# Side-chain recognition between a nanobody and BetT

The surface covered by this nanobody combined a helical face, carrying charged and aromatic side chains, with a neighboring strand and loops. It belonged to BetT, the high-affinity choline uptake protein of Enterobacterales. All structures here were modelled, and every effect on binding is a prediction rather than a measurement.

Target sequence: MGLQDRLSWKKRLSRLMNYPGTRYTKLMMETVCYPAMEEVAQELRLRGAAVELKSLPPEEGENLGHLDLLVHMGDEQNFIYKIWPQQYSVPGFTYRARSGKSTYYRLETFLLEGSQGNDLMDYSKEQVITDILDQYERT

Starting nanobody: EVQLVESGGGLVQAGESLRLSCAASGSISNFYSMGWYRQPPGKQREGVAAIFMFGTTEYAESVKGRFAISKANAKNTVYLQMNSLRPEDTAVYYCKVKHNGLDYWGQGTQVTVSS

Backbone model:
């Protein structure tokens, strides 16, 4: 995180107060997340890795599915990177709660050990690629 | 590996309708996108319509309002409903799927629209 990130805190605050619904979340997954994972998958395959890129349907009680990137980069290592929309309640003090909208999504990442607590909403394709690589390096 | 089989092509009069089907091997609920391309006689292949994994659709301008793409996950099939057909819609229509970051194509089905 550099100086540019500190100067952008107002933009970050606006994003946190923006409660993305199903339509925007679908667009993020279809137009940003999957293409980012596809680029990583393609480059890893060219370098000899075994890679699966899955788009999975919603589980019971969900409106959206999730995306899995499964990577084997050597004899004993597996890397699992999931982008999984998680649904939350909109706080009652917001305009959106007053308009009758009660929920929003975060695009959370999951590794083998569970949720990483981050949110890829409004990321660029390049930022998602960077997150995939950052998460891989920690494992 | 995804195998695709198109059906529903044929000869029709201008103004009539056709419905194309593309049956896919495997579970289509895992496909990123499915769509239709066409190659008119003597021309390059062009995109017609696409449906993405969560239901977002895209259409070529020349077919908006006349064509509708849909899918039936239980049948592993994507459909193209073509209404108000025109002679310029004459082409070989190809099904395309993107799955696991790879593209798969059908063999094509001929659609001929006479005036």
């Amino acid at each position: 995180m550099g100086l540019q990130d500190r100067l952008s805190w107002k933009k970050r605050l606006s994003r946190l107060m923006n409660y993305p619904g199903t339509r925007y979340t679908k667009l993020m997954m279809e137009t940003v997340c999957y293409p980012a994972m596809e680029e990583v998958a393609q480059e890893l395959r060219l370098r000899g890795a075994a890679v699966e890129l899955k788009s999975l349907p919603p589980e019971e009680g969900e409106n959206l599915g999730h995306l899995d990137l499964l990577v084997h980069m050597g004899d004993e290592q597996n890397f699992i990177y999931k982008i999984w929309p998680q649904q939350y309640s909109v706080p009652g003090f917001t305009y959106r709660a007053r308009s009758g909208k009660s929920t929003y999504y975060r695009l959370e990442t999951f590794l083998l050990e569970g949720s990483q607590g981050n949110d890829l909403m409004d990321y660029s394709k390049e930022q998602v690629i960077t997150d995939i690589l950052d998460q891989y390096e920690r494992t | 590996e995804v195998q695709l089989v198109e059906s529903g092509g044929g000869l029709v009069q201008a103004g009539e309708s056709l419905r194309l089907s593309c049956a896919a091997s495997g579970s289509i609920s895992n496909f990123y996108s499915m769509g239709w391309y066409r190659q008119p006689p003597g021309k390059q292949r062009e995109g017609v319509a696409a449906i993405f994994m969560f239901g977002t659709t895209e259409y070529a301008e020349s077919v908006k309002g006349r064509f509708a793409i849909s899918k039936a996950n239980a049948k592993n099939t994507v459909y193209l409903q073509m209404n108000s057909l025109r002679p310029e819609d004459t082409a070989v229509y190809y099904c395309k799927v993107k799955h696991n970051g790879l593209d798969y194509w059908g063999q094509g089905t001929q659609v001929t629209v006479s005036s």

Numbering runs sequentially along each chain, not by an antibody scheme. At the start, the binder's CDR1 residue Y32 lay against target E30 and Y34, CDR2 gathered around target E30, and CDR3 reached target Y34, E38, R45 and L53. A script chose the swaps, all in the binder, and applied them to the best design so far, called the baseline.

1. Relative to the baseline, E58K, K98D, H99Y and L102E greatly weakened the predicted association. No reliable pose emerged. Binder K98 had formed a salt bridge with target E38, so aspartate plausibly replaced attraction with repulsion, although the four swaps were not separated.

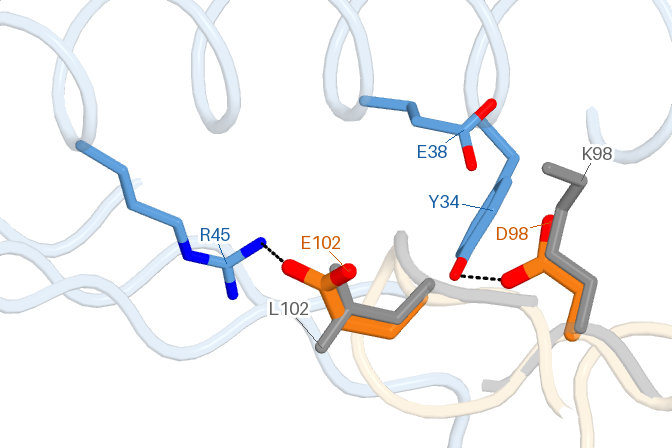
K98D and L102E near target Y34, E38 and R45, with old side chains gray, new ones orange and target residues blue. Only one of the repeated predictions is pictured each time, with dashes for its possible hydrogen bonds; the text counts only contacts that most of the models share.

2. The design with F52Y and G101K was predicted to bind more strongly than the baseline. Binder Y52 kept the contact with target E30 and added L3. Binder K101 exchanged glycine's backbone hydrogen bond to target Y34 for one to E38, and also bonded to target Q42. The pose shifted, moving binder M53 from target S55 to Y34. Neither swap could be credited alone, and both were carried forward.

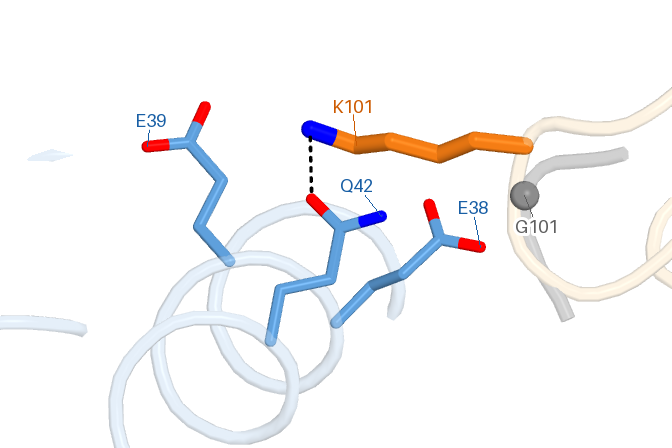
G101K near target E38, E39 and Q42, with the old binder laid onto the new pose.

3. With Y52D and T56S, the computed interface was far worse than the baseline's. The binder could not be placed confidently. Both original residues had contacted target E30, and an aspartate beside that carboxylate may have been repelled.

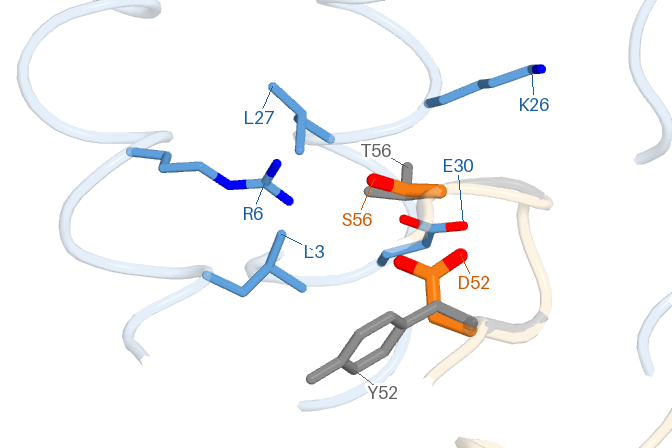
Y52D and T56S near target L3, K26 and E30, with the variant laid onto the earlier pose.

4. The predicted effect of N30T, M53F, K101G and L102Y was favorable. In another shift of pose, binder F53 lay across target S55, L56 and P57, while binder T30 traded a hydrogen bond to target S55 for contact with P57. Binder Y102 packed against target R45 and hydrogen-bonded to it, where leucine had made no steady contact. The restored G101 regained target Y34, and binder K98 formed its salt bridge with target E38. The two new rings plausibly covered more surface, but no swap was isolated. All four entered the baseline.

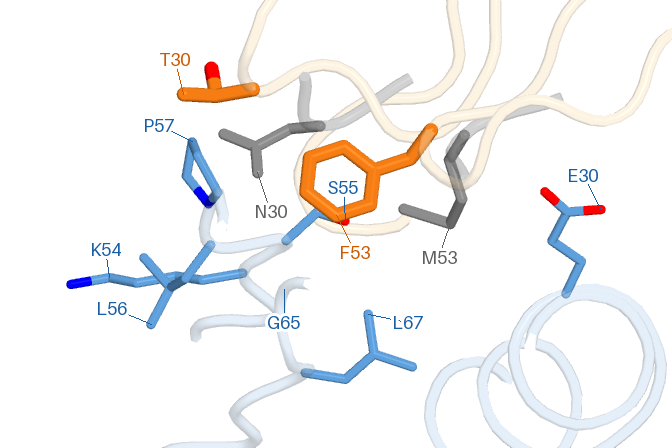
M53F and N30T near target S55, L56 and P57.

5. F53G and Y102R sharply weakened the modelled interaction, leaving no dependable pose. Glycine removed the ring that had covered target S55 to P57, and arginine put a positive charge at the position facing target R45. Either could have accounted for the loss.

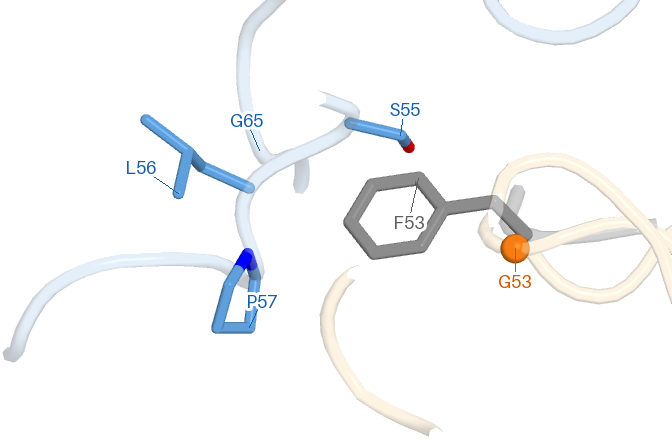
F53G near target S55, L56 and P57.

6. The outcome of G101F was a large loss of predicted binding. The ring found contacts with target A41, R45 and L53, but the backbone bond to target Y34 disappeared, as did both bonds from binder N100 to target R45. The added packing apparently could not repay the disruption of these hydrogen bonds.

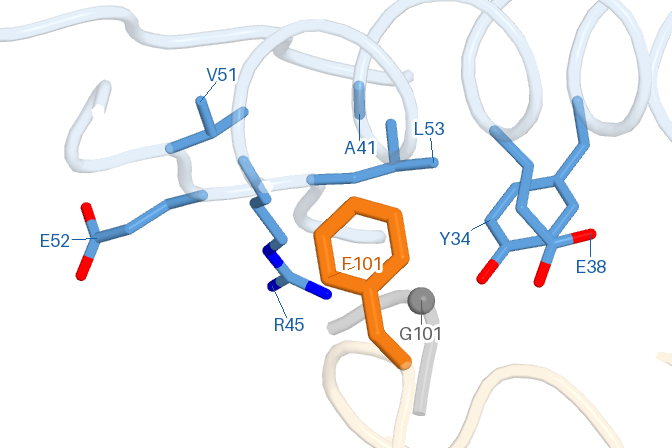
G101F near target Y34, A41, R45 and L53.

7. Compared with the baseline, S29N, Y32N, G55L and G101N greatly weakened the computed association. No pose was trustworthy. The swaps removed a ring from target E30 and Y34 and replaced two glycines whose backbones had bonded to those same residues, so several causes were possible.

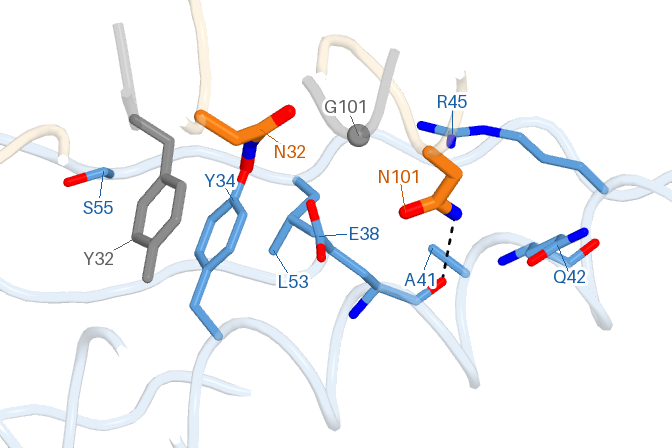
G101N and Y32N near target Y34, E38 and R45.

8. The design carrying Y52M, F53W, G101V and Y102H was expected to bind far more weakly than the baseline. Its placement was uncertain. Three contacting rings had changed at once, and branched valine may have crowded the backbone near target Y34, but the cause remained unresolved.

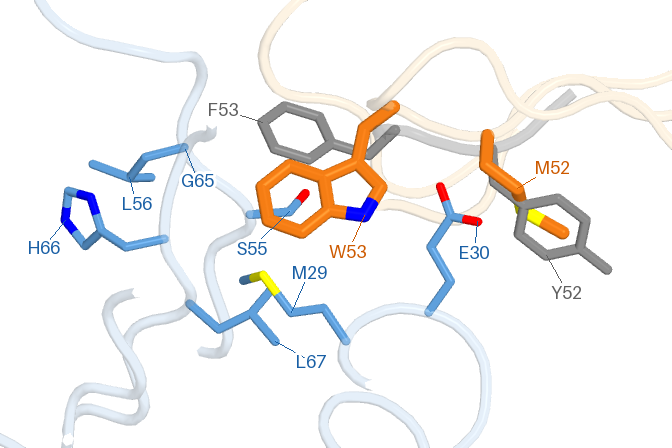
F53W and Y52M near target E30, S55 and L56.

9. For N100Q, the modelled interface was far worse than the baseline's. Glutamine kept the backbone hydrogen bond to target R45 but lost asparagine's side-chain bonds to target R45 and the L53 backbone. Both residues carry an amide, so the extra methylene probably moved that group out of register.

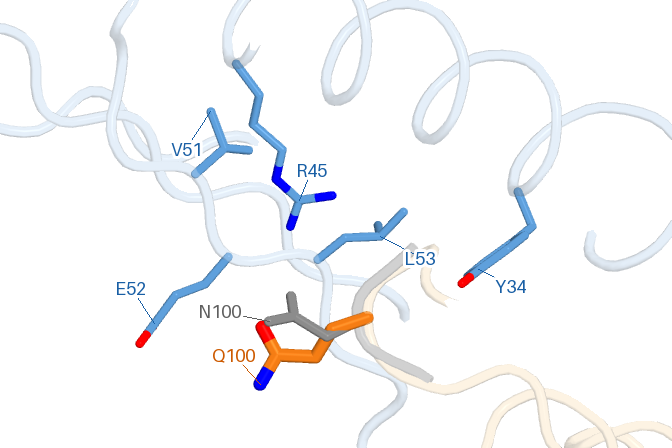
N100Q near target R45 and L53.

10. The predicted effect of G101R was strongly unfavorable, and no convincing pose was found. A long side chain may have obstructed the backbone's approach to target Y34. Lysine had been accommodated here in design 2, but in a different pose and with different neighbors.

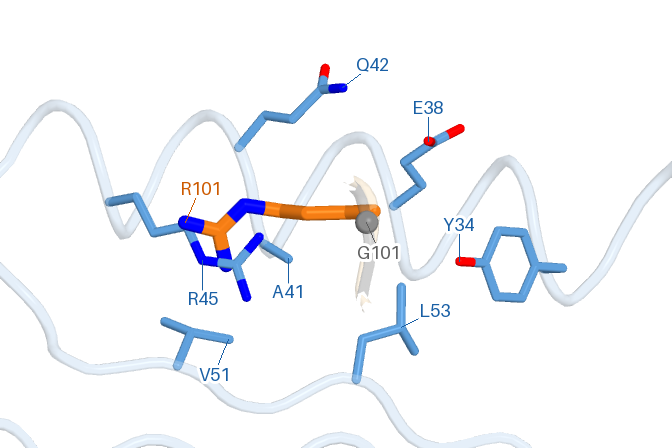
G101R near target Y34, E38 and R45, with the variant laid onto the earlier pose.

11. F53I left the predicted interaction about the same. Isoleucine still touched target S55 but no longer L56 or P57. Binder T30 gained a backbone bond to target S55, while binder T56 lost one to target E30. The ring's wider reach therefore seemed dispensable, though the baseline kept F53.

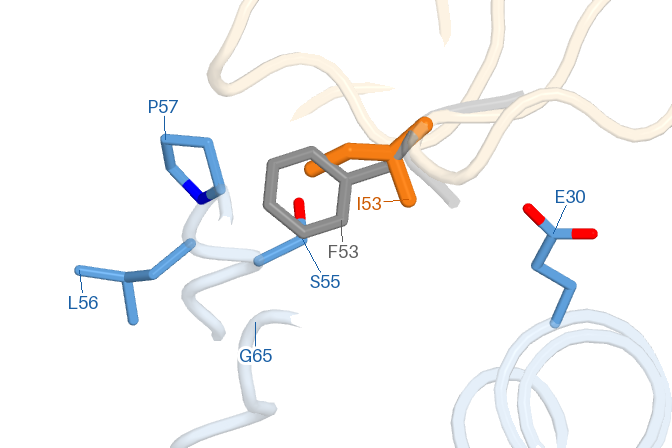
F53I near target S55, L56 and P57.

12. The outcome of Y32F was a gain in predicted binding. Removing the hydroxyl cost a hydrogen bond to the backbone of target E30, yet the ring stayed against target E30 and Y34, and binder F54 gained contact with target H66. The hydroxyl may have cost more to bury than its bond returned. F32 joined the baseline.

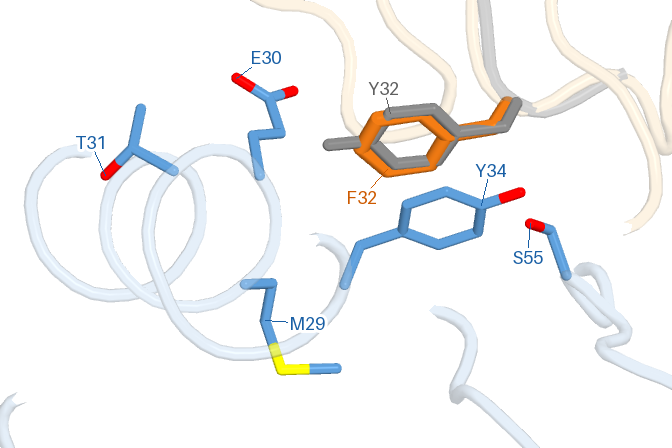
Y32F near target E30 and Y34.

13. Relative to the baseline, T30M, F53N, F54Q and N100F greatly weakened the modelled association. No reliable pose remained. Binder F54 had nestled among target K26, M29, E30 and G65 to L67, a site probably ill suited to glutamine. The F53 ring and N100 amide were also removed, so the loss could not be apportioned.

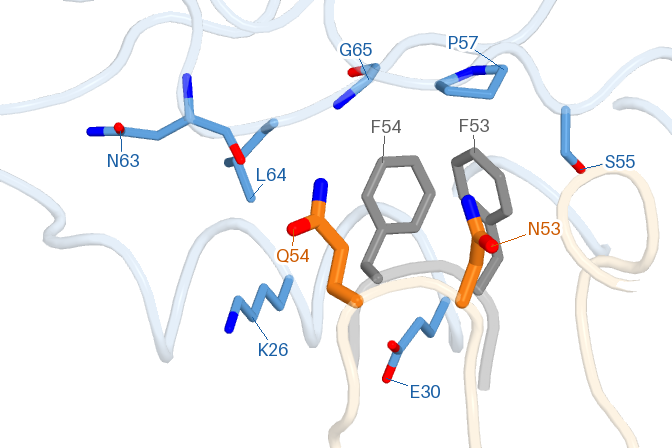
F54Q and F53N near target K26, E30 and S55, with the variant laid onto the earlier pose.

14. The T30V design was predicted to bind more weakly than the baseline. Threonine and the similarly shaped valine both merely grazed target S55, so the contacts did not explain the difference.

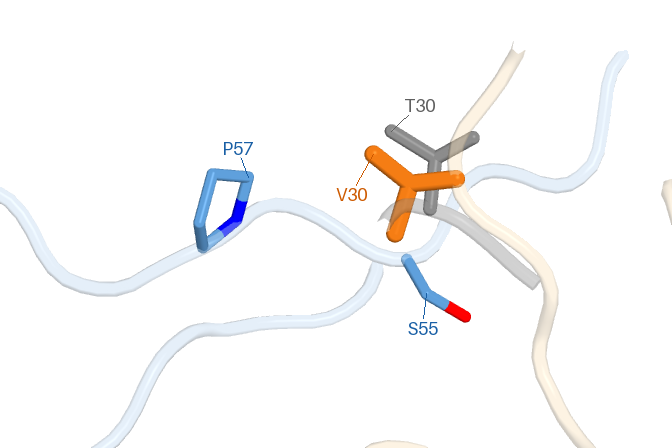
T30V near target S55 and P57.

15. With F53V and Y102Q, the computed interface was worse than the baseline's. Binder V53 retained only target S55, and binder Q102 scarcely reached target R45. Valine's contact changes matched those of the tolerated isoleucine, which hinted that losing the tyrosine mattered, although neither swap was tried alone.

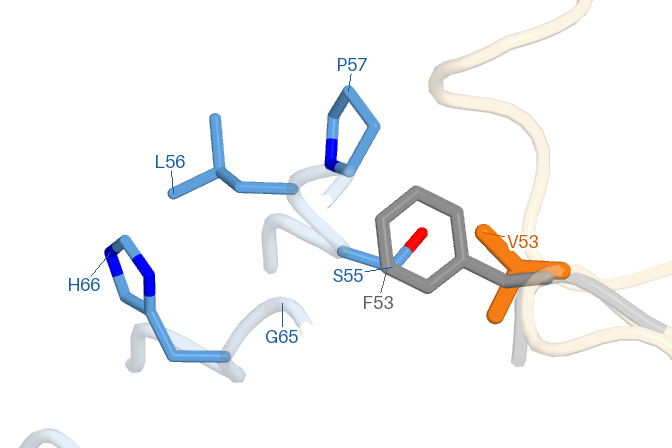
F53V near target S55, L56 and P57.

16. The predicted effect of F32L and Y102S was strongly unfavorable, and the binder found no settled position. One ring had rested on target E30 and Y34, the other on target R45. The smaller replacements probably could not supply that packing, though their shares of the loss were unknown.

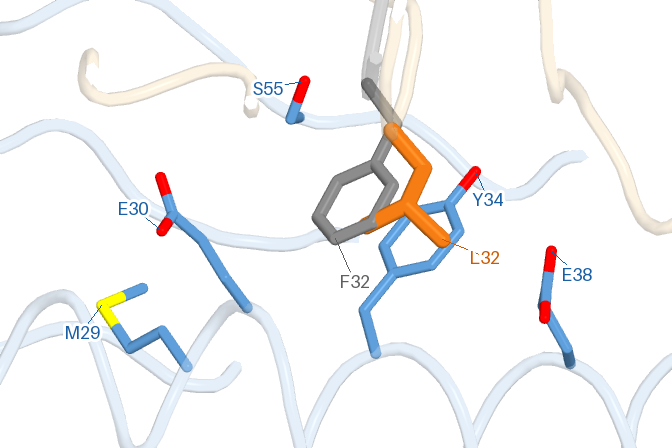
F32L near target E30 and Y34.

17. T56G weakened the modelled interaction. The backbone hydrogen bond to target E30 survived, but the side-chain bond was lost, suggesting that threonine's hydroxyl was a useful partner for the carboxylate.

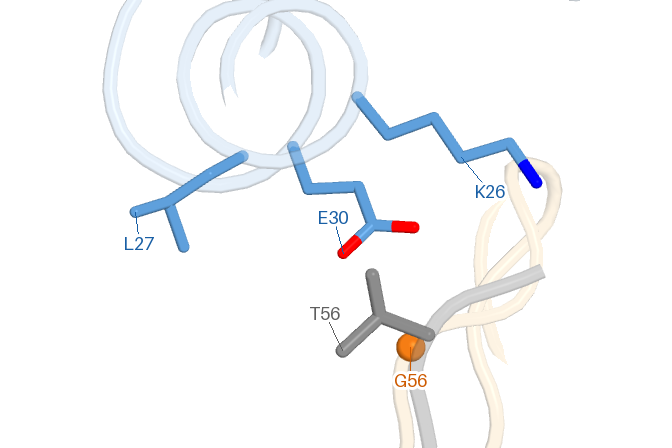
T56G near target K26, L27 and E30.

Design 12 was the best overall, with a confidently modelled interface and far better predicted binding than the start. It carried N30T, Y32F, F52Y, M53F and L102Y, position 101 having returned to glycine.

Final nanobody: EVQLVESGGGLVQAGESLRLSCAASGSISTFFSMGWYRQPPGKQREGVAAIYFFGTTEYAESVKGRFAISKANAKNTVYLQMNSLRPEDTAVYYCKVKHNGYDYWGQGTQVTVSS

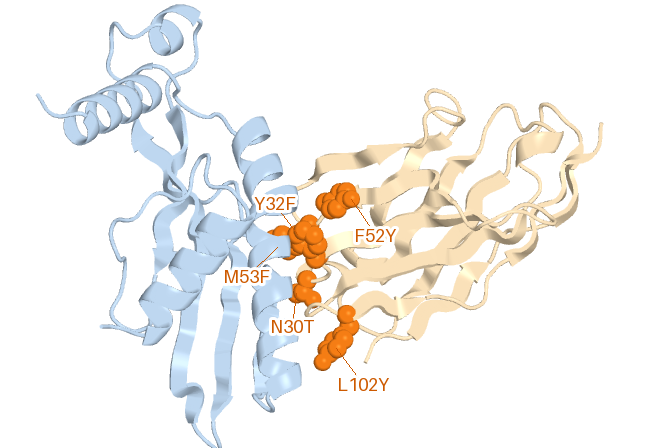
The final complex, with the target pale blue, the binder pale orange and side chains that differ from the start as orange spheres.

The predictions favored a binder that surrounded target E30 with rings and hydrogen-bond donors: F32, Y52 and F54 for packing, the backbone of residues 54 to 56, and the hydroxyl of T56. Binder position 53 suited a sizeable hydrophobic residue, phenylalanine or isoleucine, against target S55, and position 30 preferred threonine to valine. In CDR3, the favored arrangement paired K98 with target E38, the short amide of N100 with target R45 and L53, the G101 backbone with target Y34, and Y102 with target R45.

Single swaps argued against lengthening binder residue 100, adding bulk at 101 in this pose, or removing the side chain at 56. Less directly, combined swaps argued against acidic residues facing target E30 or E38, and against exchanging the interface rings for small or polar side chains.